The target was a carboxypeptidase regulatory-like domain-containing protein from Gemmataceae.

Target sequence: MMRLRWSVAALILMTAIGCGGGTNALDARTTVTGNVTLDGQPLPEGTISFDANDGAAPGNATIVNGAYKLEARPGKNIVKINSYKVDPKIKPSNDPIRPVDNRVNVIPKRYNVQSELTAEVGDKTSFDFSLSTKK

Starting minibinder sequence: DSSSSKIIKKIIKELIKELIKRRKEHNKIGDEMFEEIARVASPEERQKMLKKLNDINKQFDKEYQKQIEILQELAQ

Folding the sequences together gives this model.
């Protein structure tokens, strides 16, 4: 049963993937913009994602001087923000056994791996995030 | 409305489940790629890779959603 289902699914998937076409309203994405600050200053550079957890892939963008623009699914999105900077106190090493990367994420985990940020995408399409390194 | 029709609808529902599972797997791989792209030092390379990831994600979203919707209509 499972192997026959895989064969049929593979055939259907191959034909459907080969067909390009327009996106219907159920896959629609909305352009979202906004500004990110860290401790009151525009975030010079970073990455941001909006994930609606509705089966669709996240919308992703770079942050440049605090500003971002991406295509997001409507509804409640979990937002994750990262920014890596060189920490001059860390001596880098390219040793393949013990590599040391001197780029550290300056964004607290509560805004990425354990994100507490949300955005309700709908009529509102502009979202600003004021992040703090302090608890 | 026959036994064969019910069997066909059951097979279609299993196909929908498999497509949803594959979509989740692709999204997980895409999330891992996004996290790696965030660590790329060159801003120009980050932007280039992220654009490619976004394009691939949009293409897969469209194809999976289209296939799932077609199968859902067939299973009515």
């Amino acid at each position: 049963m499972m192997r026959l289902r895989w064969s049929v699914a593979a055939l259907i998937l191959m034909t459907a993937i080969g067909c390009g076409g327009g996106t219907n309203a159920l896959d629609a994405r909305t352009t979202v913009t906004g500004n990110v600050t860290l401790d009151g200053q525009p975030l010079p550079e970073g990455t941001i994602s909006f994930d609606a957890n509705d089966g669709a892939a996240p919308g992703n963008a770079t942050i440049v001087n605090g500003a971002y623009k991406l295509e997001a699914r409507p509804g409640k999105n979990i937002v994750k923000i990262n920014s890596y900077k060189v920490d001059p106190k860390i001596k880098p090493s390219n040793d393949p056994i013990r590599p040391v990367d001197n780029r550290v994420n300056v964004i607290p985990k509560r805004y990425n791996v354990q994100s507490e940020l949300t955005a309700e995408v709908g009529d509102k399409t502009s979202f600003d995030f004021s992040l703090s390194t302090k608890k | 409305d026959s036994s064969s029709s019910k069997i066909i609808k059951k097979i279609i529902k299993e196909l929908i489940k498999e497509l949803i599972k594959r979509r989740k797997e692709h999204n997980k791989i895409g999330d891992e790629m996004f996290e790696e792209i965030a660590r790329v030092a060159s801003p120009e390379e980050r932007q280039k890779m992220l654009k490619k990831l976004n394009d691939i994600n949009k293409q897969f979203d469209k194809e999976y959603q289209k296939q799932i919707e077609i199968l859902q209509e067939l299973a009515q």

All structures and changes in binding described here were computed, not measured.

## Variant 1

The starting design, the initial template, received Glu18→Lys in helix 1 and Lys58→Pro in helix 2. Glu18 had no steady target contact, and Lys58 only grazed target Glu71. With both substitutions, the binder's affinity was predicted to fall sharply. No reliable binding pose emerged. Proline, which disrupts helical hydrogen bonding, was the likelier cause, although it was not tested alone.

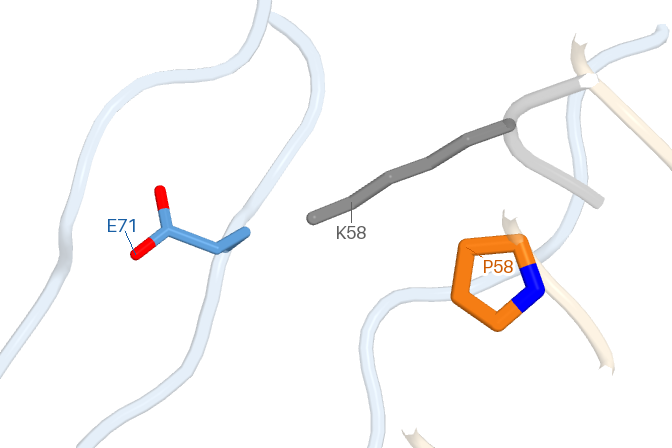
Lys58→Pro near target Glu71, with the old side chain in gray, the new one in orange and target residues in blue. In every panel, a dashed line is a polar contact in that particular model; the discussion ignores those that don't recur across predictions.

## Variant 2

Asp61→Ala replaced a helix 2 residue that formed a salt bridge with target Arg29, packed against Ala56 and Ala57, and hydrogen-bonded to the Ala57 backbone. The substitution reduced predicted affinity. The binder shifted, and its Ala61 only brushed target Asp27. On this template, apparently, nothing made up for the carboxylate's lost interactions.

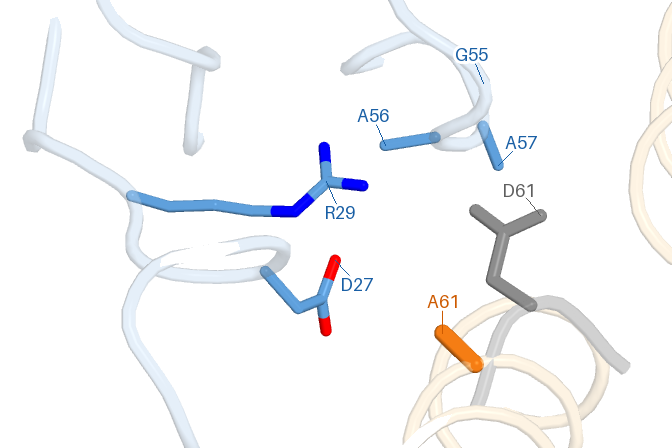
Asp61→Ala with target Asp27, Arg29 and Gly55 to Ala57.

## Variant 3

Asn54→Tyr and Gln65→Arg both lay in helix 2. Asn54 had packed against target Asn60 and hydrogen-bonded to its backbone and side chain, while Gln65 rested on target Asp27. In terms of predicted binding, the pair was a large step backward from the template. The complex could not be modelled with confidence. An aromatic ring may have fitted poorly beside target Asn60, but the arginine could also have contributed.

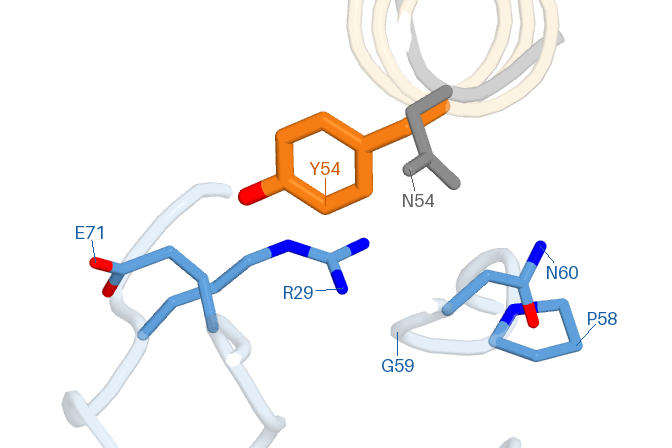
Asn54→Tyr with target Arg29, Pro58 to Asn60 and Glu71.

## Variant 4

Glu18→Lys, at a position without steady contacts, was paired with Leu50→Phe in helix 2, where leucine packed against target Ala61 and Thr62. The variant came out behind the template in predicted binding. Lys18 stayed unengaged, while Phe50 additionally reached target Thr47 and Asn60. However, the pose moved, and binder Ala41 lost contact with target Arg103. The rigid ring may have displaced the binder, though its effect was not isolated.

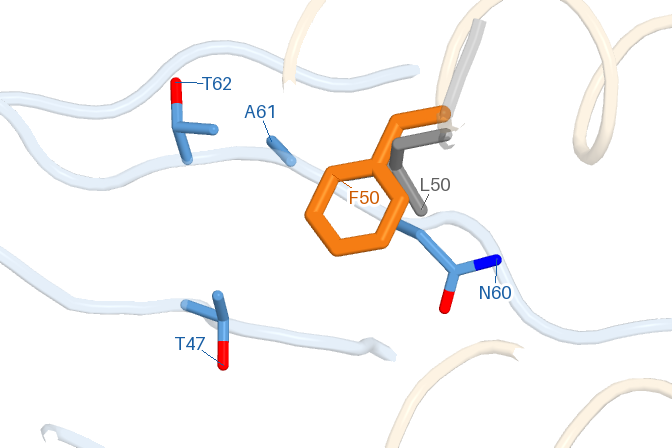
Leu50→Phe with target Thr47 and Asn60 to Thr62.

## Variant 5

Asp61→Lys and Lys62→Met altered neighbors in helix 2. Asp61 had engaged target Arg29, Ala56 and Ala57, whereas Lys62 scarcely reached target Asp27. Their computed effect was to reduce binding greatly, leaving no dependable pose. A positive charge facing target Arg29 plausibly turned attraction into repulsion, but the methionine's share was unknown.

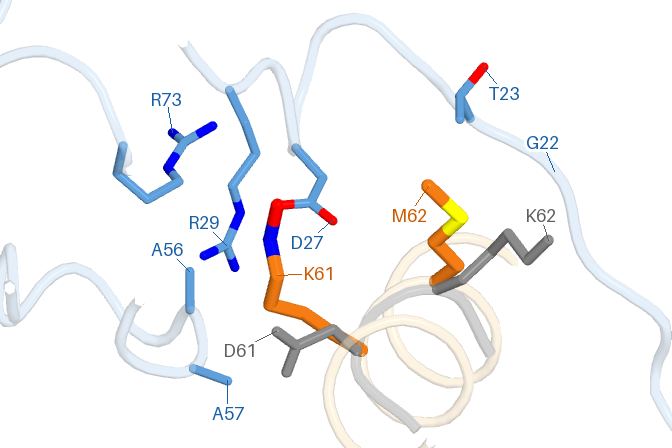
Asp61→Lys and Lys62→Met with target residues including Asp27, Arg29, Ala56 and Ala57.

## Variant 6

Arg22→Met changed a helix 1 residue with no consistent target contact. The modelled complex was about as stable as before, and the template was kept. Met22 made only glancing contact with target Ala9, and in a shifted pose the backbone of binder Arg39 hydrogen-bonded to target Arg103. Position 22 seemed too peripheral to matter much.

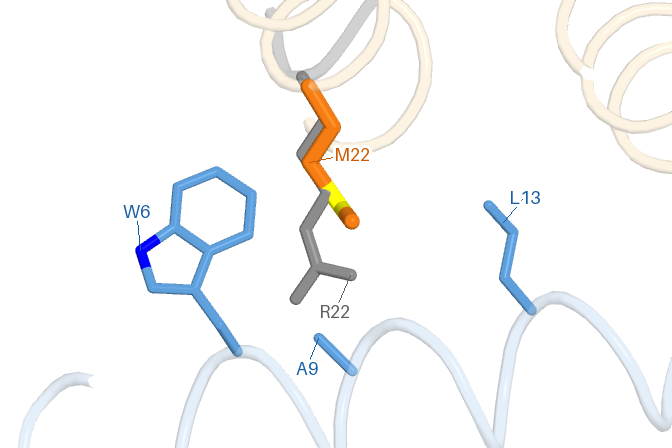
Arg22→Met with target Trp6, Ala9 and Leu13.

## Variant 7

Leu50→Met replaced the helix 2 leucine lying against target Ala61 and Thr62. With this substitution, the binder's affinity was predicted to rise substantially, and the variant became the template. Met50 kept those contacts and extended to target Thr47 and Asn60. Binder Arg46 gained packing on target Thr62, although binder Asn54 lost its bond to the target Asn60 side chain. Phenylalanine had reached the same residues, so the advantage probably lay in a flexible, unbranched chain that could follow the strand surface without displacing the binder.

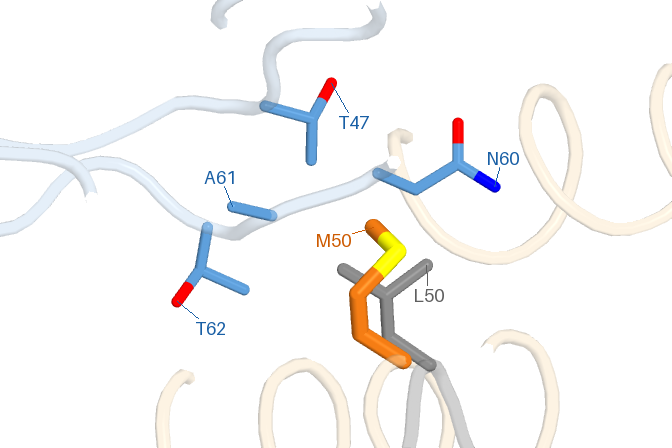
Leu50→Met with target Thr47 and Asn60 to Thr62.

## Variant 8

Arg39→Met replaced a helix 1 residue that packed against and hydrogen-bonded to target Tyr84. The substitution was neutral with respect to predicted affinity and was not retained. Met39 still lay against target Tyr84, and its backbone bonded to target Arg103. A long side chain against the ring appeared sufficient, even without the hydrogen bond to tyrosine.

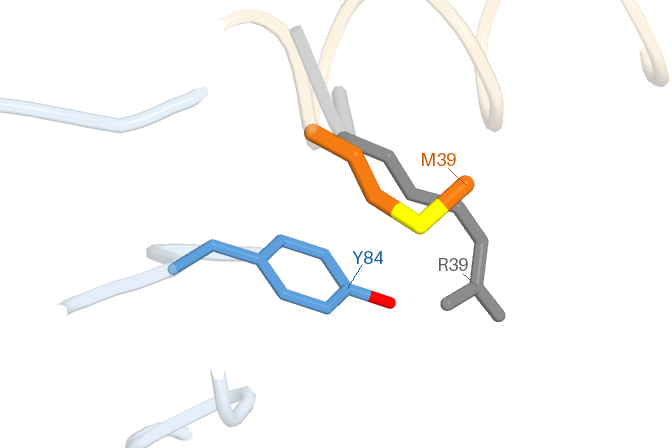
Arg39→Met beside target Tyr84.

## Variant 9

Lys17→Glu and Asp31→Arg reversed charges in helix 1. Lys17 lacked a steady contact, and Asp31 sat close to the similarly charged target Asp51. In terms of predicted binding, the pair was an improvement, and both entered the template. Arg31 formed a salt bridge with target Asp51, and as the pose adjusted, binder Asn54 regained its bond to the target Asn60 side chain. Exchanging repulsion for attraction was the probable explanation, since Glu17 remained unengaged, though neither substitution was tested separately.

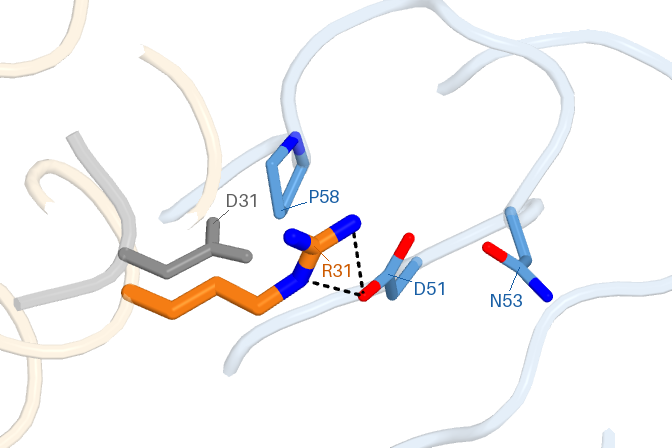
Asp31→Arg with target Asp51, Asn53 and Pro58.

## Variant 10

Ala41→Gly removed a methyl group that touched target Arg103 from the loop between the binder's helices. The variant came out level with the template in predicted binding and was set aside. Gly41 hardly reached that arginine. The pose shifted, bringing binder Arg31 onto target Pro58 and loosening binder Asp61 from target Ala56 and Ala57. The methyl contact probably contributed little.

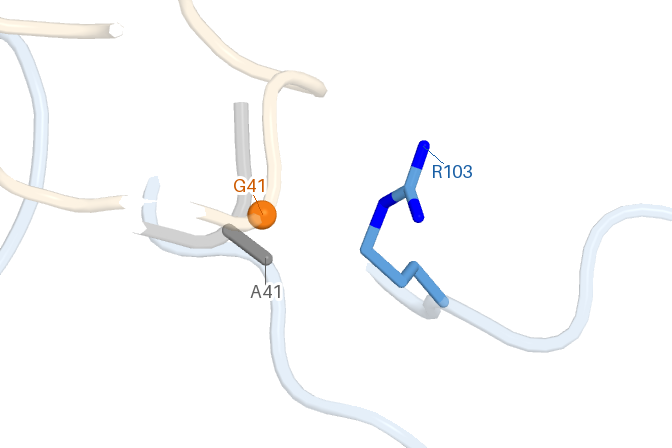
Ala41→Gly beside target Arg103.

## Variant 11

Leu19→Glu and Ala38→Leu both lay in helix 1. Leu19 had no lasting target contact, while Ala38 sat against target Thr47 and Tyr84. Together they greatly reduced computed binding. Glu19 found no steady partner, and Leu38 only skimmed target Thr47. The binder moved, and despite new contacts elsewhere, its Phe34 lost target Thr47, Ile48 and Ser49. Leucine may have been too large for the space, although a charge at position 19 could also have disturbed the binder's own packing.

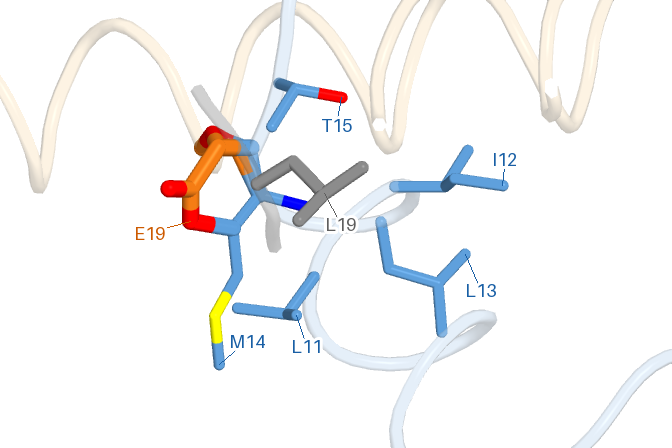
Leu19→Glu with target Leu11 to Thr15.

## Variant 12

Asn27→Glu was combined with Asn54→His. Asn27, in helix 1, had hydrogen-bonded to the target Gly55 backbone and touched Ala57, while Asn54 bonded to target Asn60. With both, the complex was predicted to be much less stable. In an altered pose, Glu27 lay against target Gly55 and Ala56, bonding to the latter's backbone, and His54 left target Asn60 for Gly59 and Glu71. A new salt bridge from binder Lys58 to target Glu71 apparently could not offset the loss of the original amide bonds.

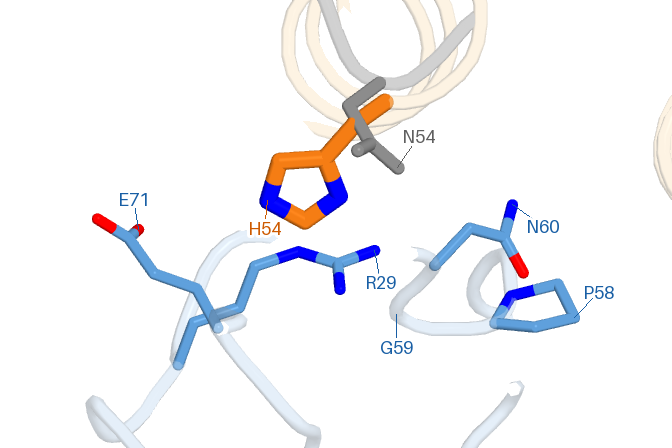
Asn54→His with target Arg29, Pro58 to Asn60 and Glu71, the old binder overlaid on the new pose.

## Variant 13

Arg46→Leu and Asp61→Val removed charges from helix 2. Arg46 had formed a salt bridge with target Glu45 and packed against Thr47 and Thr62, near the like charge of Arg103. Asp61 had engaged target Arg29, Ala56 and Ala57. With this pair, affinity was expected to fall steeply. No trustworthy pose was obtained. Losing both salt bridges was a plausible cause, perhaps compounded by valine's poor helix propensity.

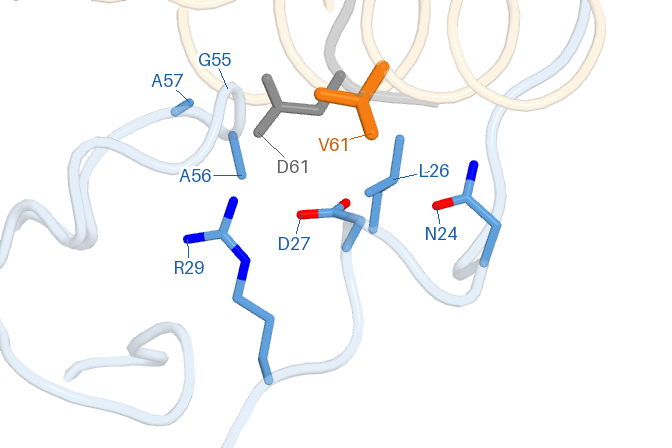
Asp61→Val with target residues including Asp27, Arg29, Ala56 and Ala57.

## Variant 14

Leu15→Arg in helix 1 accompanied Asn57→Asp in helix 2. Leu15 made no steady target contact, and Asn57 rested on target Ala57. The substitutions reduced predicted affinity. The pose shifted, but Arg15 stayed unengaged and Asp57 kept the same partner, so the contacts did not explain the decline.

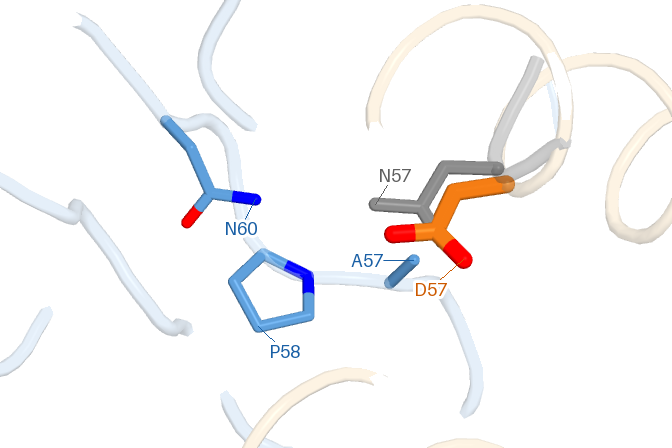
Asn57→Asp with target Ala57, Pro58 and Asn60, the old binder overlaid on the new pose.

## Variant 15

Asp61→Ala was paired with Ile68→Val, farther along helix 2. Asp61 still engaged target Arg29, Ala56 and Ala57, whereas Ile68 had no steady partner. In terms of predicted binding, this was an improvement, and both substitutions joined the template. In the shifted pose, Ala61 packed against target Asp27 and bonded through its backbone to Asn24, while binder Val68 and Tyr64 settled on target Leu26. This new packing may have outweighed the lost salt bridge. Because Asp61→Ala alone had lowered predicted affinity on the starting design, the gain presumably depended on Val68, the intervening substitutions, or both.

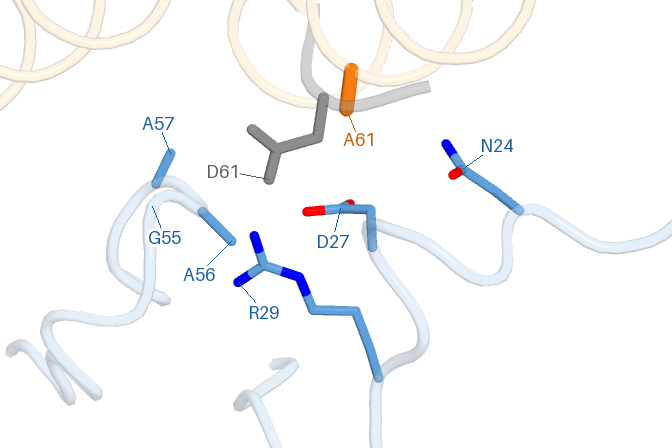
Asp61→Ala with target Asn24, Asp27, Arg29 and Gly55 to Ala57.

## Variant 16

Phe34→Val and Asn57→Val placed a valine in each helix. Phe34 had covered target Thr47, Ile48, Ser49 and Asn60, and Asn57 had touched target Ala57. The variant came out far behind the template in predicted binding. Val34 retained only target Asn60, and Val57 made little contact with target Ala57. Valine was probably too short to replace the ring across the strands, though the substitution at position 57 may have added to the loss.

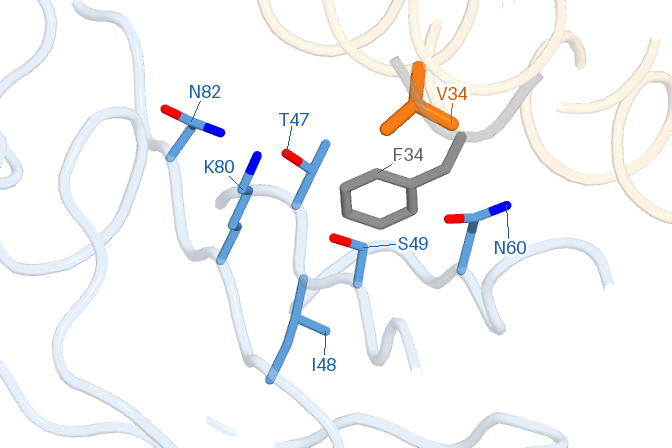
Phe34→Val with target Thr47 to Ser49, Asn60, Lys80 and Asn82.

## Variant 17

Asn54→Gln and Gln65→Val both lay in helix 2. Asn54 bonded to target Asn60. Gln65 by now hydrogen-bonded to target Asn24 and the backbones of Thr23 and Ala25, and packed against Asn24 and Leu26. The pair left computed binding essentially as it was and was not adopted. Gln54 kept the bond to the target Asn60 backbone, and Val65 retained only target Leu26. The pose shifted, and new contacts, including a salt bridge from binder Arg23 to target Asp27, may have balanced the losses.

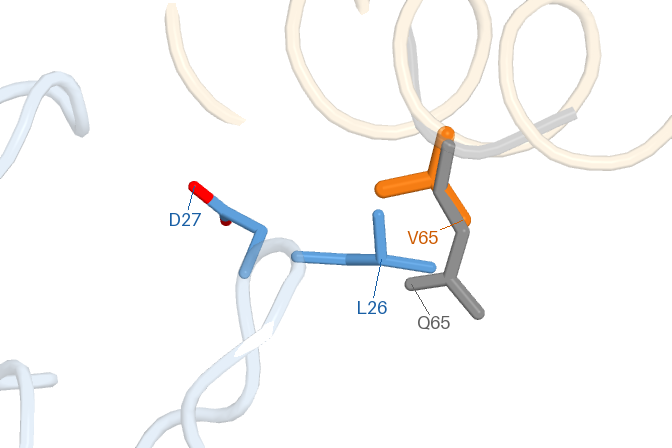
Gln65→Val with target Leu26 and Asp27, the old binder overlaid on the new pose.

## Final design

Variant 15 was the best design overall, carrying Lys17→Glu, Asp31→Arg, Leu50→Met, Asp61→Ala and Ile68→Val. It was predicted to bind far better than the starting design, with a confidently modelled interface.

Final sequence: DSSSSKIIKKIIKELIEELIKRRKEHNKIGREMFEEIARVASPEERQKMMKKLNDINKQFAKEYQKQVEILQELAQ

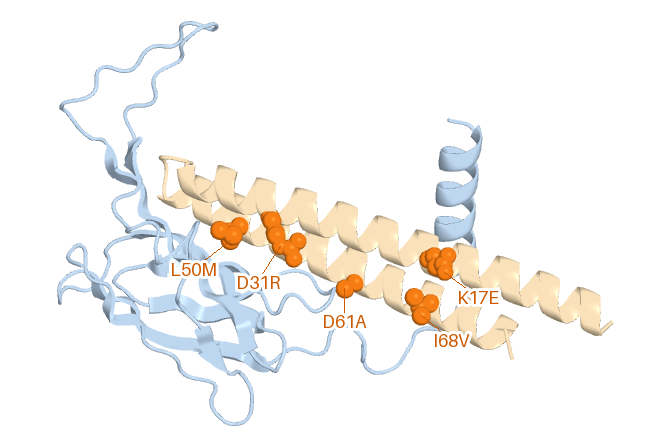
The final complex, with the target in pale blue, the binder in pale orange and side chains that differ from the start as orange spheres.

The predictions favored close packing on the target's strands around Thr47 and Asn60 to Thr62. On the binder, this meant flexible methionine at position 50, the best-isolated gain, together with a large aromatic at 34 and a small residue at 38. They also favored arginine at 31 opposite target Asp51, retention of arginine at 46 opposite target Glu45, and amides at 27 and 54 to bond with the backbones of target Gly55 and Asn60. Alanine at binder position 61 was favored only in a later design that also had valine at 68 against target Leu26. Binder positions 22, 39 and 41 tolerated the replacements tried.

Disfavored designs carried rings at binder positions 50 or 54, leucine at 38, valine at 34, lysine or valine at 61, or proline within helix 2. Each of these came with a second substitution, so the predictions argue for avoiding them without establishing individual blame.